The starting design is a 64-residue helical minibinder, modelled against the RusA family crossover junction endodeoxyribonuclease of Actinotignum urinale. All structures and outcomes here are computed, and none comes from an assay.

Target: MSEQSLAFVVEGVPQAQGSMKSFGRGRVVHSNPKLTAWRTKVLAKAVSEARTQKWNPRPDTPLKVTAYFFFERPKHTKYGAYPAGKPDLDKLQRAIGDALSPKYGTKIIADDARIVQWRAKKYWVNTGGKPGVYIEIETLEN

Starting design: MSEEELYRAALRLLREVAEDPRDGVRFYRRRFRDPEDRRRAIEFIRLYLPPEIIRAFEEYLRAQ

Folding the sequences together gives this model.
Amino acid sequence: MSEQSLAFVVEGVPQAQGSMKSFGRGRVVHSNPKLTAWRTKVLAKAVSEARTQKWNPRPDTPLKVTAYFFFERPKHTKYGAYPAGKPDLDKLQRAIGDALSPKYGTKIIADDARIVQWRAKKYWVNTGGKPGVYIEIETLEN
Amino acid sequence: MSEEELYRAALRLLREVAEDPRDGVRFYRRRFRDPEDRRRAIEFIRLYLPPEIIRAFEEYLRAQ
């Protein structure tokens, strides 16, 4: 099997795993609509690009994931060159892993346990630019 | 370059410049030959990368 990679950008405000929940009202409310929509958007883009880029690794293949998150700089923020506030980078990474390995339907990665290496960063997007995430998935030699 | 090829090359440029603007310059010069492709690739990364990173990339590009 040759080494493979898949890369794409998803537009939208990145959501973190464990984002706000309608807690206190009940049950299915553990689902966060913004997080669900974000993960759905990530998966949809990944499926489309996987087809075009012929992404089809073996299910047990170890993976490296690169995820660069781009946030709009608020008009008033105490943070300088980097978005050093919420959301937490590790929770953003968790949402990407979960989005790419859904319980049902097409999986881009068989299991987020296959990710043995991350490279992840948060950035302020350029003025007038688009919030989103750059994602790259690479197979690693076993 | 086809539209699909340009998109994939621009994605790689984004990654290279984000990692190290100097590696970005080397990749840019190696991968993009057509002036229109070059302009479109730079416009693509400007949609995302912070201005200080873009400025560093452009400064290294000019320094030859």

The binder's first helix lies across the target's sheet, meeting Ala7, Phe8, Tyr68 and Tyr134, with salt bridges to Arg119, Glu136 and Glu138. Binder residues 46 to 53 sit against the target's Val9, Phe70, Tyr123 and the loop bearing Asn126. Each variant makes replacements in the parent, the best binder so far.

## R12W + P50L

Binder Arg12 has no steady contact, while loop residue Pro50 rests on target Tyr123. Is R12W + P50L beneficial? No, it is predicted to be highly detrimental.

No convincing pose emerges. Proline's ring may hold the loop in shape, though the tryptophan could share the blame.

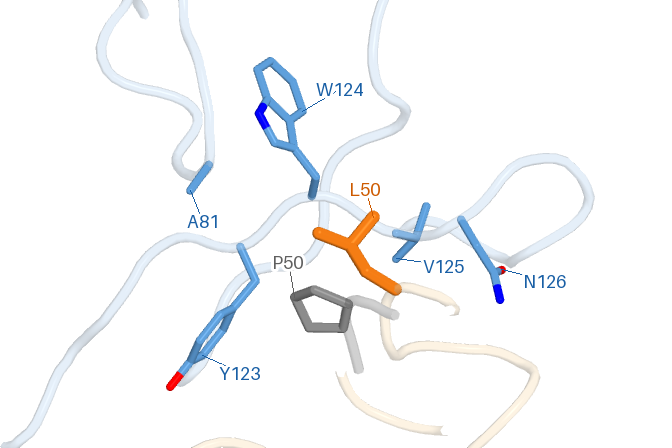
P50L near target Tyr123 and Asn126, with the old side chain gray, the new one orange and target residues blue. Each close-up shows one of several predicted models, with close polar atoms joined by dashes; the text goes by what most predictions agree on, which may be fewer bonds.

## L47G + P51Q

Binder Leu47 makes a backbone hydrogen bond with target Lys130, and Pro51 lies against target Asn126. Does L47G + P51Q make a weaker binder? No, a stronger one is predicted, and it becomes the parent.

Gly47 only grazes that target loop, while Gln51 gains a backbone hydrogen bond to Asn126. Binder Glu4 also no longer sits close to the like-charged target Glu49. Flexible glycine may let the binder settle differently, but neither replacement is tested alone.

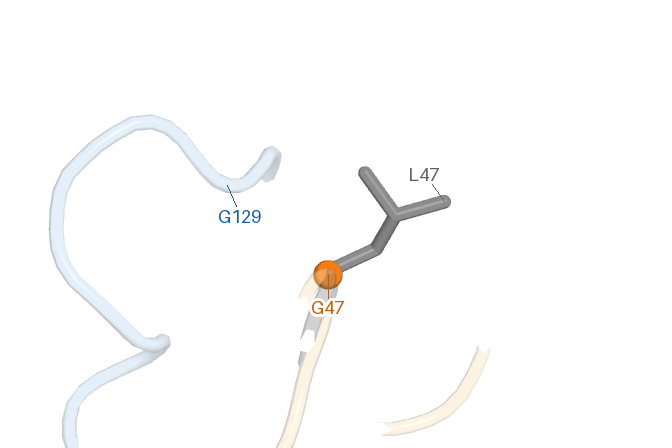
L47G beside target Gly129.

## E52V

Binder Glu52, in the fourth helix, just brushes target Ala81. Does E52V leave affinity intact? No, predicted affinity drops sharply.

Val52 has no steady contact, and binder Ala18 gains a backbone hydrogen bond to target Lys121. The contacts don't explain the loss; perhaps branched valine suits the helix poorly.

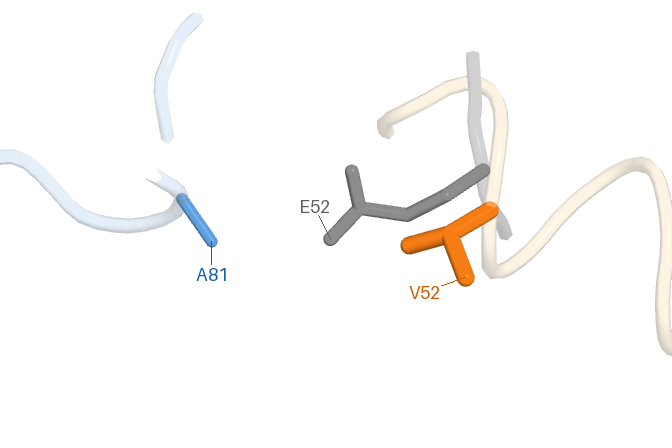
E52V beside target Ala81.

## L11V + R46I

Binder Leu11 nestles against target Ala7, Phe8 and Tyr134, and Arg46 has a backbone hydrogen bond to target Asn126. Does L11V + R46I favour or disfavour binding? It strongly disfavours predicted binding.

Val11 reaches only Ala7. Ile46 keeps its bond, but binder Tyr48 loses its own to Asn126. Poorer hydrophobic packing and a disturbed backbone could both contribute.

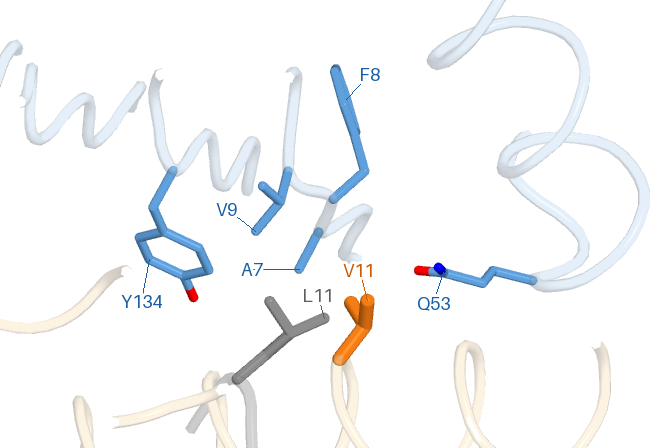
L11V among target Ala7, Phe8 and Tyr134.

## R46L + P50S

Binder Arg46 bonds to target Asn126, and Pro50 leans on target Tyr123. Does R46L + P50S bind more strongly than the parent? No, modelled binding weakens greatly.

There is no reliable pose. Serine lacks proline's rigidity and nonpolar surface, a plausible cause that can't be separated from the loss of arginine.

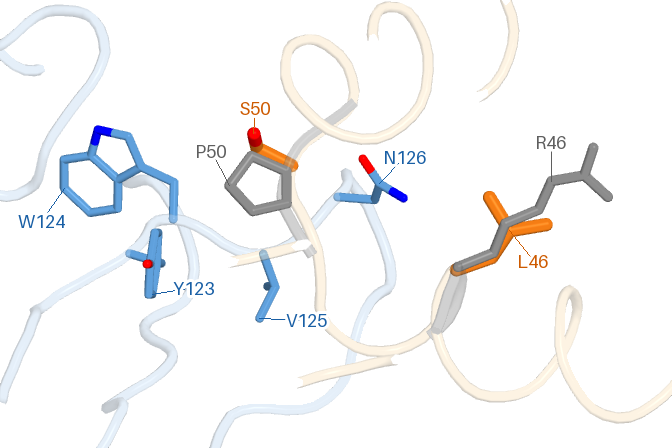
R46L + P50S near target Tyr123 and Asn126.

## Y48E

Binder Tyr48 covers target Val9 and Phe70 and pairs its backbone with Asn126. Is binding preserved with Y48E? No, it is predicted to be heavily reduced.

This replacement alone leaves no credible pose. It likely fails by putting a negative charge on a hydrophobic patch, close to target Glu11.

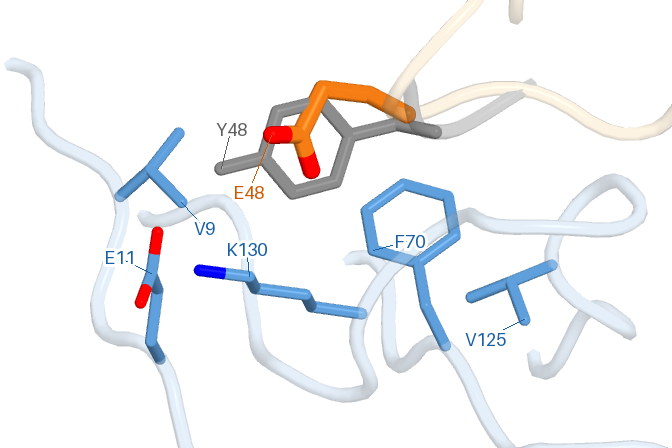
Y48E near target Val9, Glu11 and Phe70.

## E4Q

Binder Glu4, early in the first helix, touches target Thr52. Is E4Q beneficial? Yes, it is predicted to help, and it is carried forward.

Gln4 makes the same contact. A neutral amide may be more comfortable near target Glu49, although the close approach of like charges had already gone in the parent.

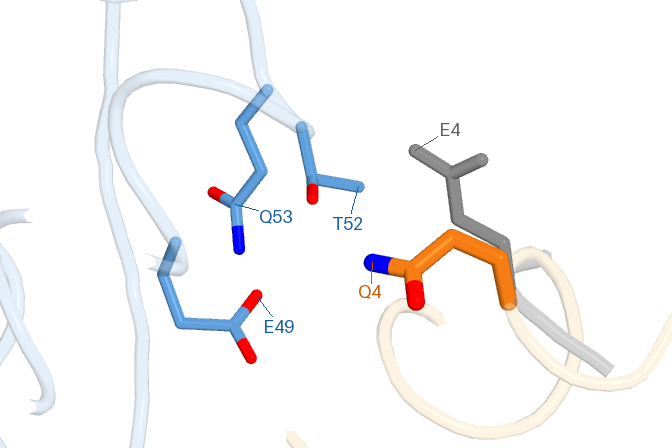
E4Q beside target Glu49, Thr52 and Gln53.

## R15F

Binder Arg15 lies against target Tyr134 and Glu136, forming salt bridges with Glu136 and Glu138. Does R15F make a weaker binder? No, predicted binding is about unchanged, so the parent stays.

Phe15 settles on target Thr66, Tyr68 and Tyr134, while binder Arg12 takes up a bridge to Glu136 and Glu19 gains one to target Lys121. These gains may offset the lost bridges.

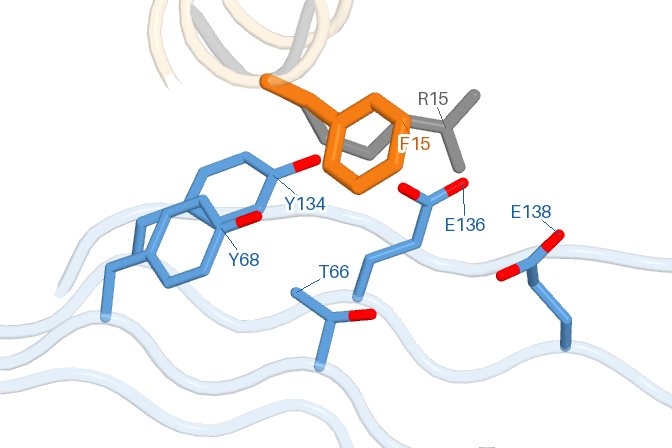
R15F among target Thr66, Tyr68, Tyr134, Glu136 and Glu138.

## R15Q + I53T

Binder Arg15 pairs with target Glu136 and Glu138, and Ile53 sits on target Tyr123. Does R15Q + I53T leave affinity intact? No, computed affinity drops.

Gln15 touches target Tyr68 and Tyr134 without salt bridges, and Thr53 has no steady contact. Glutamine may compensate less well than phenylalanine, or the smaller, more polar threonine may be responsible.

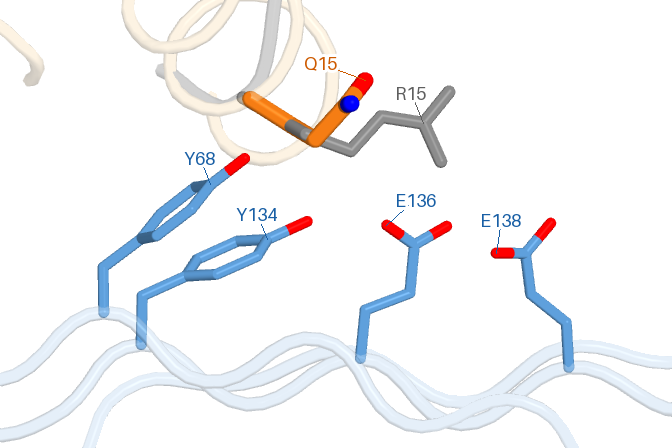
R15Q near target Tyr68, Tyr134, Glu136 and Glu138.

## Y7H + L49R

Binder Tyr7 hydrogen-bonds to the backbone of target Val9, and Leu49 presses on target Phe70. Does Y7H + L49R favour or disfavour binding? It is predicted to disfavour binding severely.

No dependable pose is found. Histidine may be too short for tyrosine's bond, and arginine brings charge to a nonpolar contact.

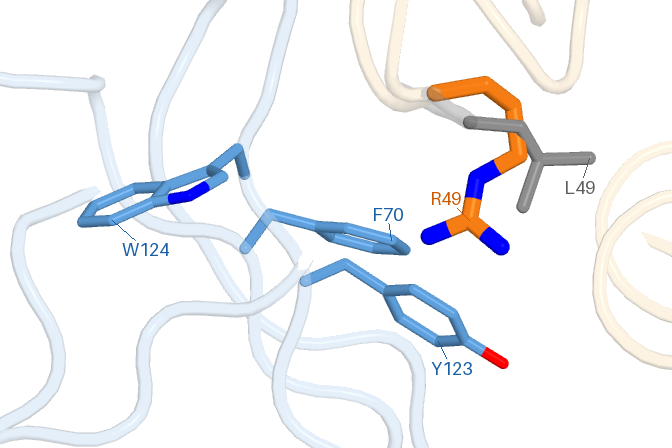
L49R near target Phe70, Tyr123 and Trp124.

## E19M + R46Q

Binder Glu19 hydrogen-bonds to target Tyr68 and forms a salt bridge with Arg119, while Arg46 bonds to target Asn126. Does E19M + R46Q outdo the parent? No, modelled binding is far weaker.

Met19 merely skims target Glu136. Gln46 keeps its backbone bond, but binder Gln51 and Ile53 lose their holds on target Asn126 and Tyr123. Losing the carboxylate may let the binder slip, though Gln46 could contribute.

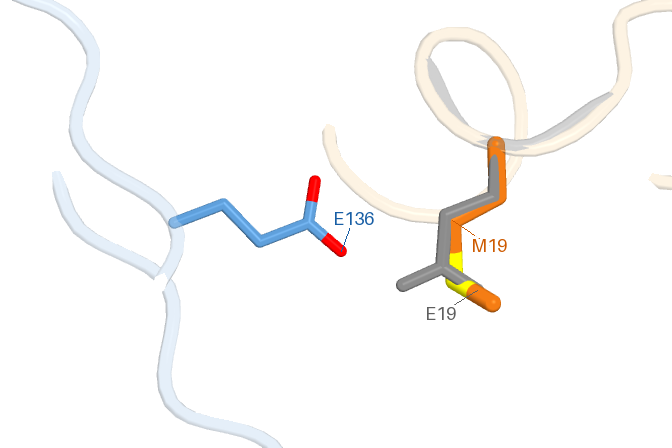
E19M near target Glu136, with the old binder laid onto the new pose.

## E19M + P50K

Binder Glu19 engages target Tyr68 and Arg119, and Pro50 meets target Tyr123. Is binding preserved with E19M + P50K? No, it is greatly reduced in the prediction.

No trustworthy pose remains. Every variant replacing either residue fares badly, suggesting both matter, but neither is changed alone.

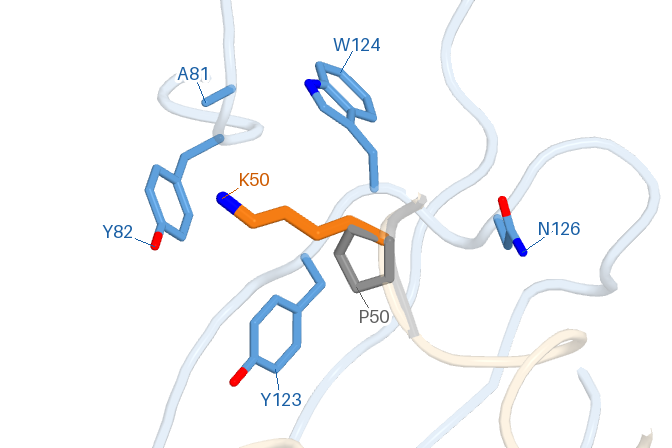
P50K near target Tyr123 and Asn126, with the variant laid onto the earlier design's pose.

## Y60A

Binder Tyr60, in the fourth helix, makes no lasting target contact. Is Y60A beneficial? No, it is predicted to be inconsequential, and it is not kept.

Ala60 also stays clear of the target, which probably explains the tolerance. Binder Arg15 loses its bridge to target Glu138 at no evident cost.

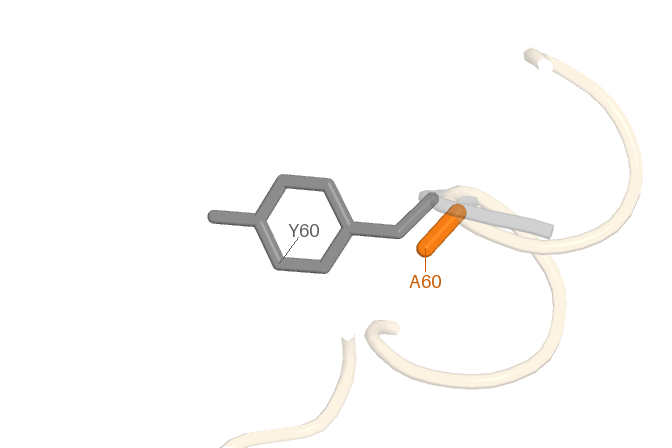
Y60A, with no target residue close enough to draw.

## R12E + Y48W

Binder Arg12 has no steady partner, while Tyr48 lies on target Val9 and Phe70 and bonds to Asn126. Does R12E + Y48W make a weaker binder? No, a stronger one is predicted, and it becomes the parent.

Trp48 keeps those contacts and extends to target Glu11 and Gly132, while Glu12 has no steady partner either. Binder Leu14 and Arg15 now reach target Tyr68. The larger ring plausibly fills the patch better, though the charge reversal may also help.

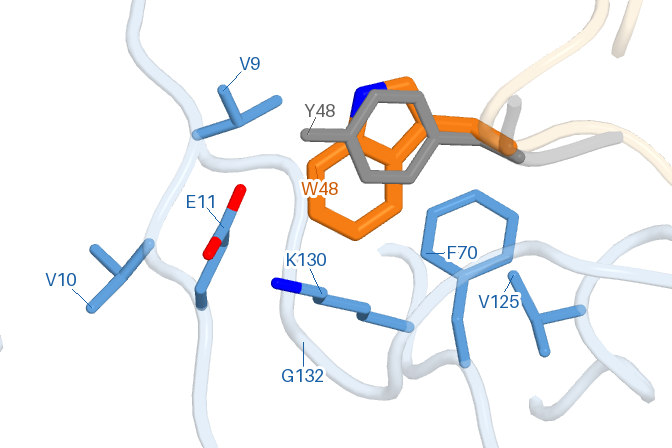
Y48W among target Val9, Glu11, Phe70 and Gly132.

## S2N + R8M

Binder Ser2 has no steady contact. Arg8 now hydrogen-bonds to target Ser5 and Gln53 and touches Ala7. Does S2N + R8M leave affinity intact? Yes, predicted affinity is about the same, and the parent stays.

Asn2 remains unengaged, Met8 rests on Gln53, and binder Gln4 gains a hydrogen bond to target Glu49. Arginine's bonds seem replaceable.

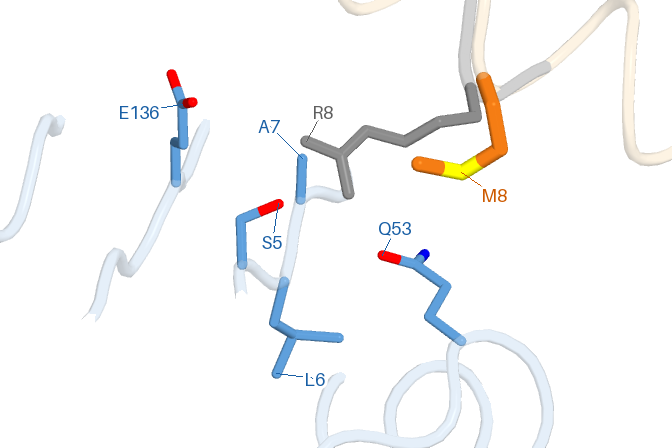
R8M near target Ser5, Ala7 and Gln53.

## R8M + F32V

Binder Arg8 bonds to target Ser5 and Gln53, while loop residue Phe32 has no steady target contact. Does R8M + F32V favour or disfavour binding? It strongly disfavours computed binding.

Met8 again meets Gln53 and Val32 stays off the target, but binder Leu14 and Arg15 leave target Tyr68, and Glu19 loses target Lys121. Since R8M was just tolerated, F32V is the likelier cause, perhaps by loosening the binder's fold.

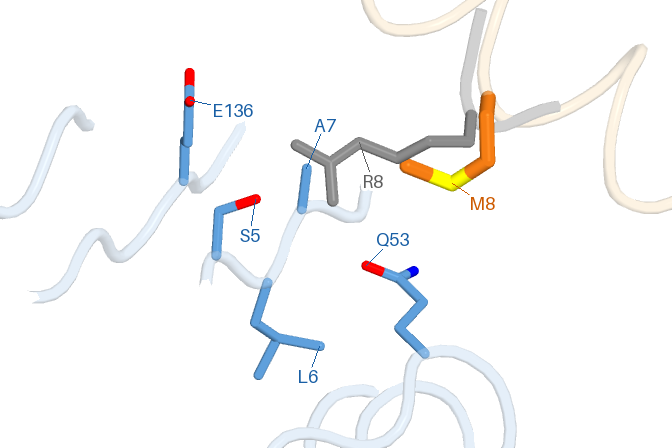
R8M beside target Ser5, Ala7 and Gln53.

## Q51F

Binder Gln51 has a backbone hydrogen bond to target Asn126. Does Q51F bind more strongly than the parent? No, predicted binding roughly matches it, and Gln51 stays.

Phe51 hardly meets Asn126, so that bond appears dispensable in this parent.

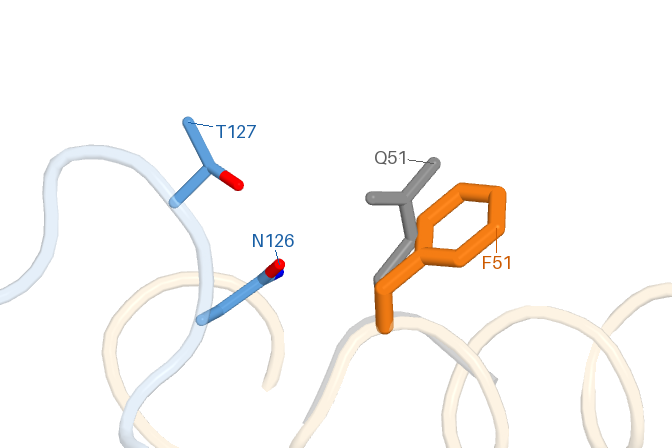
Q51F beside target Asn126 and Thr127.

## R8M + R46K

Binder Arg8 bonds to target Ser5 and Gln53, and Arg46 to target Asn126. Is binding preserved with R8M + R46K? Yes, it is essentially preserved in the model, and the parent stays.

Met8 lies on Gln53, and Lys46 keeps the backbone bond. So did isoleucine and glutamine in variants that fared badly, so positive charge may matter here, though those variants carried other replacements.

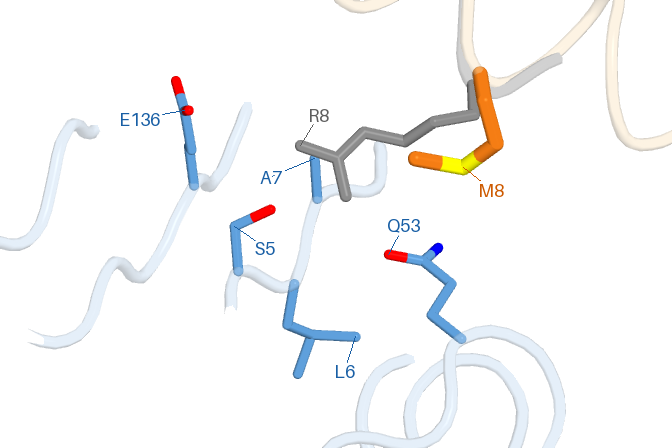
R8M with target Ser5, Ala7 and Gln53.

## What the target wants

The best design carries E4Q + R12E + L47G + Y48W + P51Q. It is predicted to bind far better than the start, with a confidently modelled interface.

Final design: MSEQELYRAALELLREVAEDPRDGVRFYRRRFRDPEDRRRAIEFIRGWLPQEIIRAFEEYLRAQ

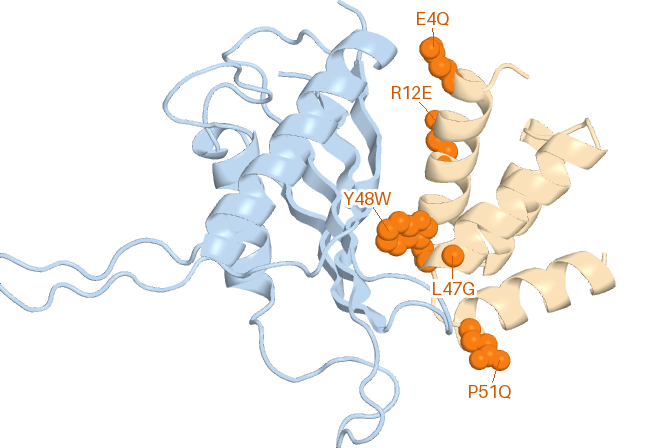
The final complex, with the target pale blue, the binder pale orange and side chains that differ from the start as orange spheres.

The predictions favor a large aromatic at binder position 48, covering target Val9 and Phe70, with backbone bonds from positions 46 and 48 to target Asn126. Beside it, they favor keeping nonpolar Leu49, Pro50 and Ile53 against target Phe70 and Tyr123, Gly47 as in the best design, and arginine or lysine at 46.

Along the first helix, they favor neutral glutamine at 4, tyrosine at 7 to reach the target's backbone, leucines at 11 and 14 on the sheet, and glutamate at 19 facing target Tyr68, Arg119 and Lys121. Position 15 accepts arginine or phenylalanine, and 8, 51 and 60 show some latitude. Many of these preferences rest on paired replacements or retained contacts, and remain inferences.

The clearest things to avoid are glutamate at 48 and valine at 52. Replacing Pro50 or shrinking Leu11 also looks risky, as does trimming Phe32, even though it has no steady contact with the target.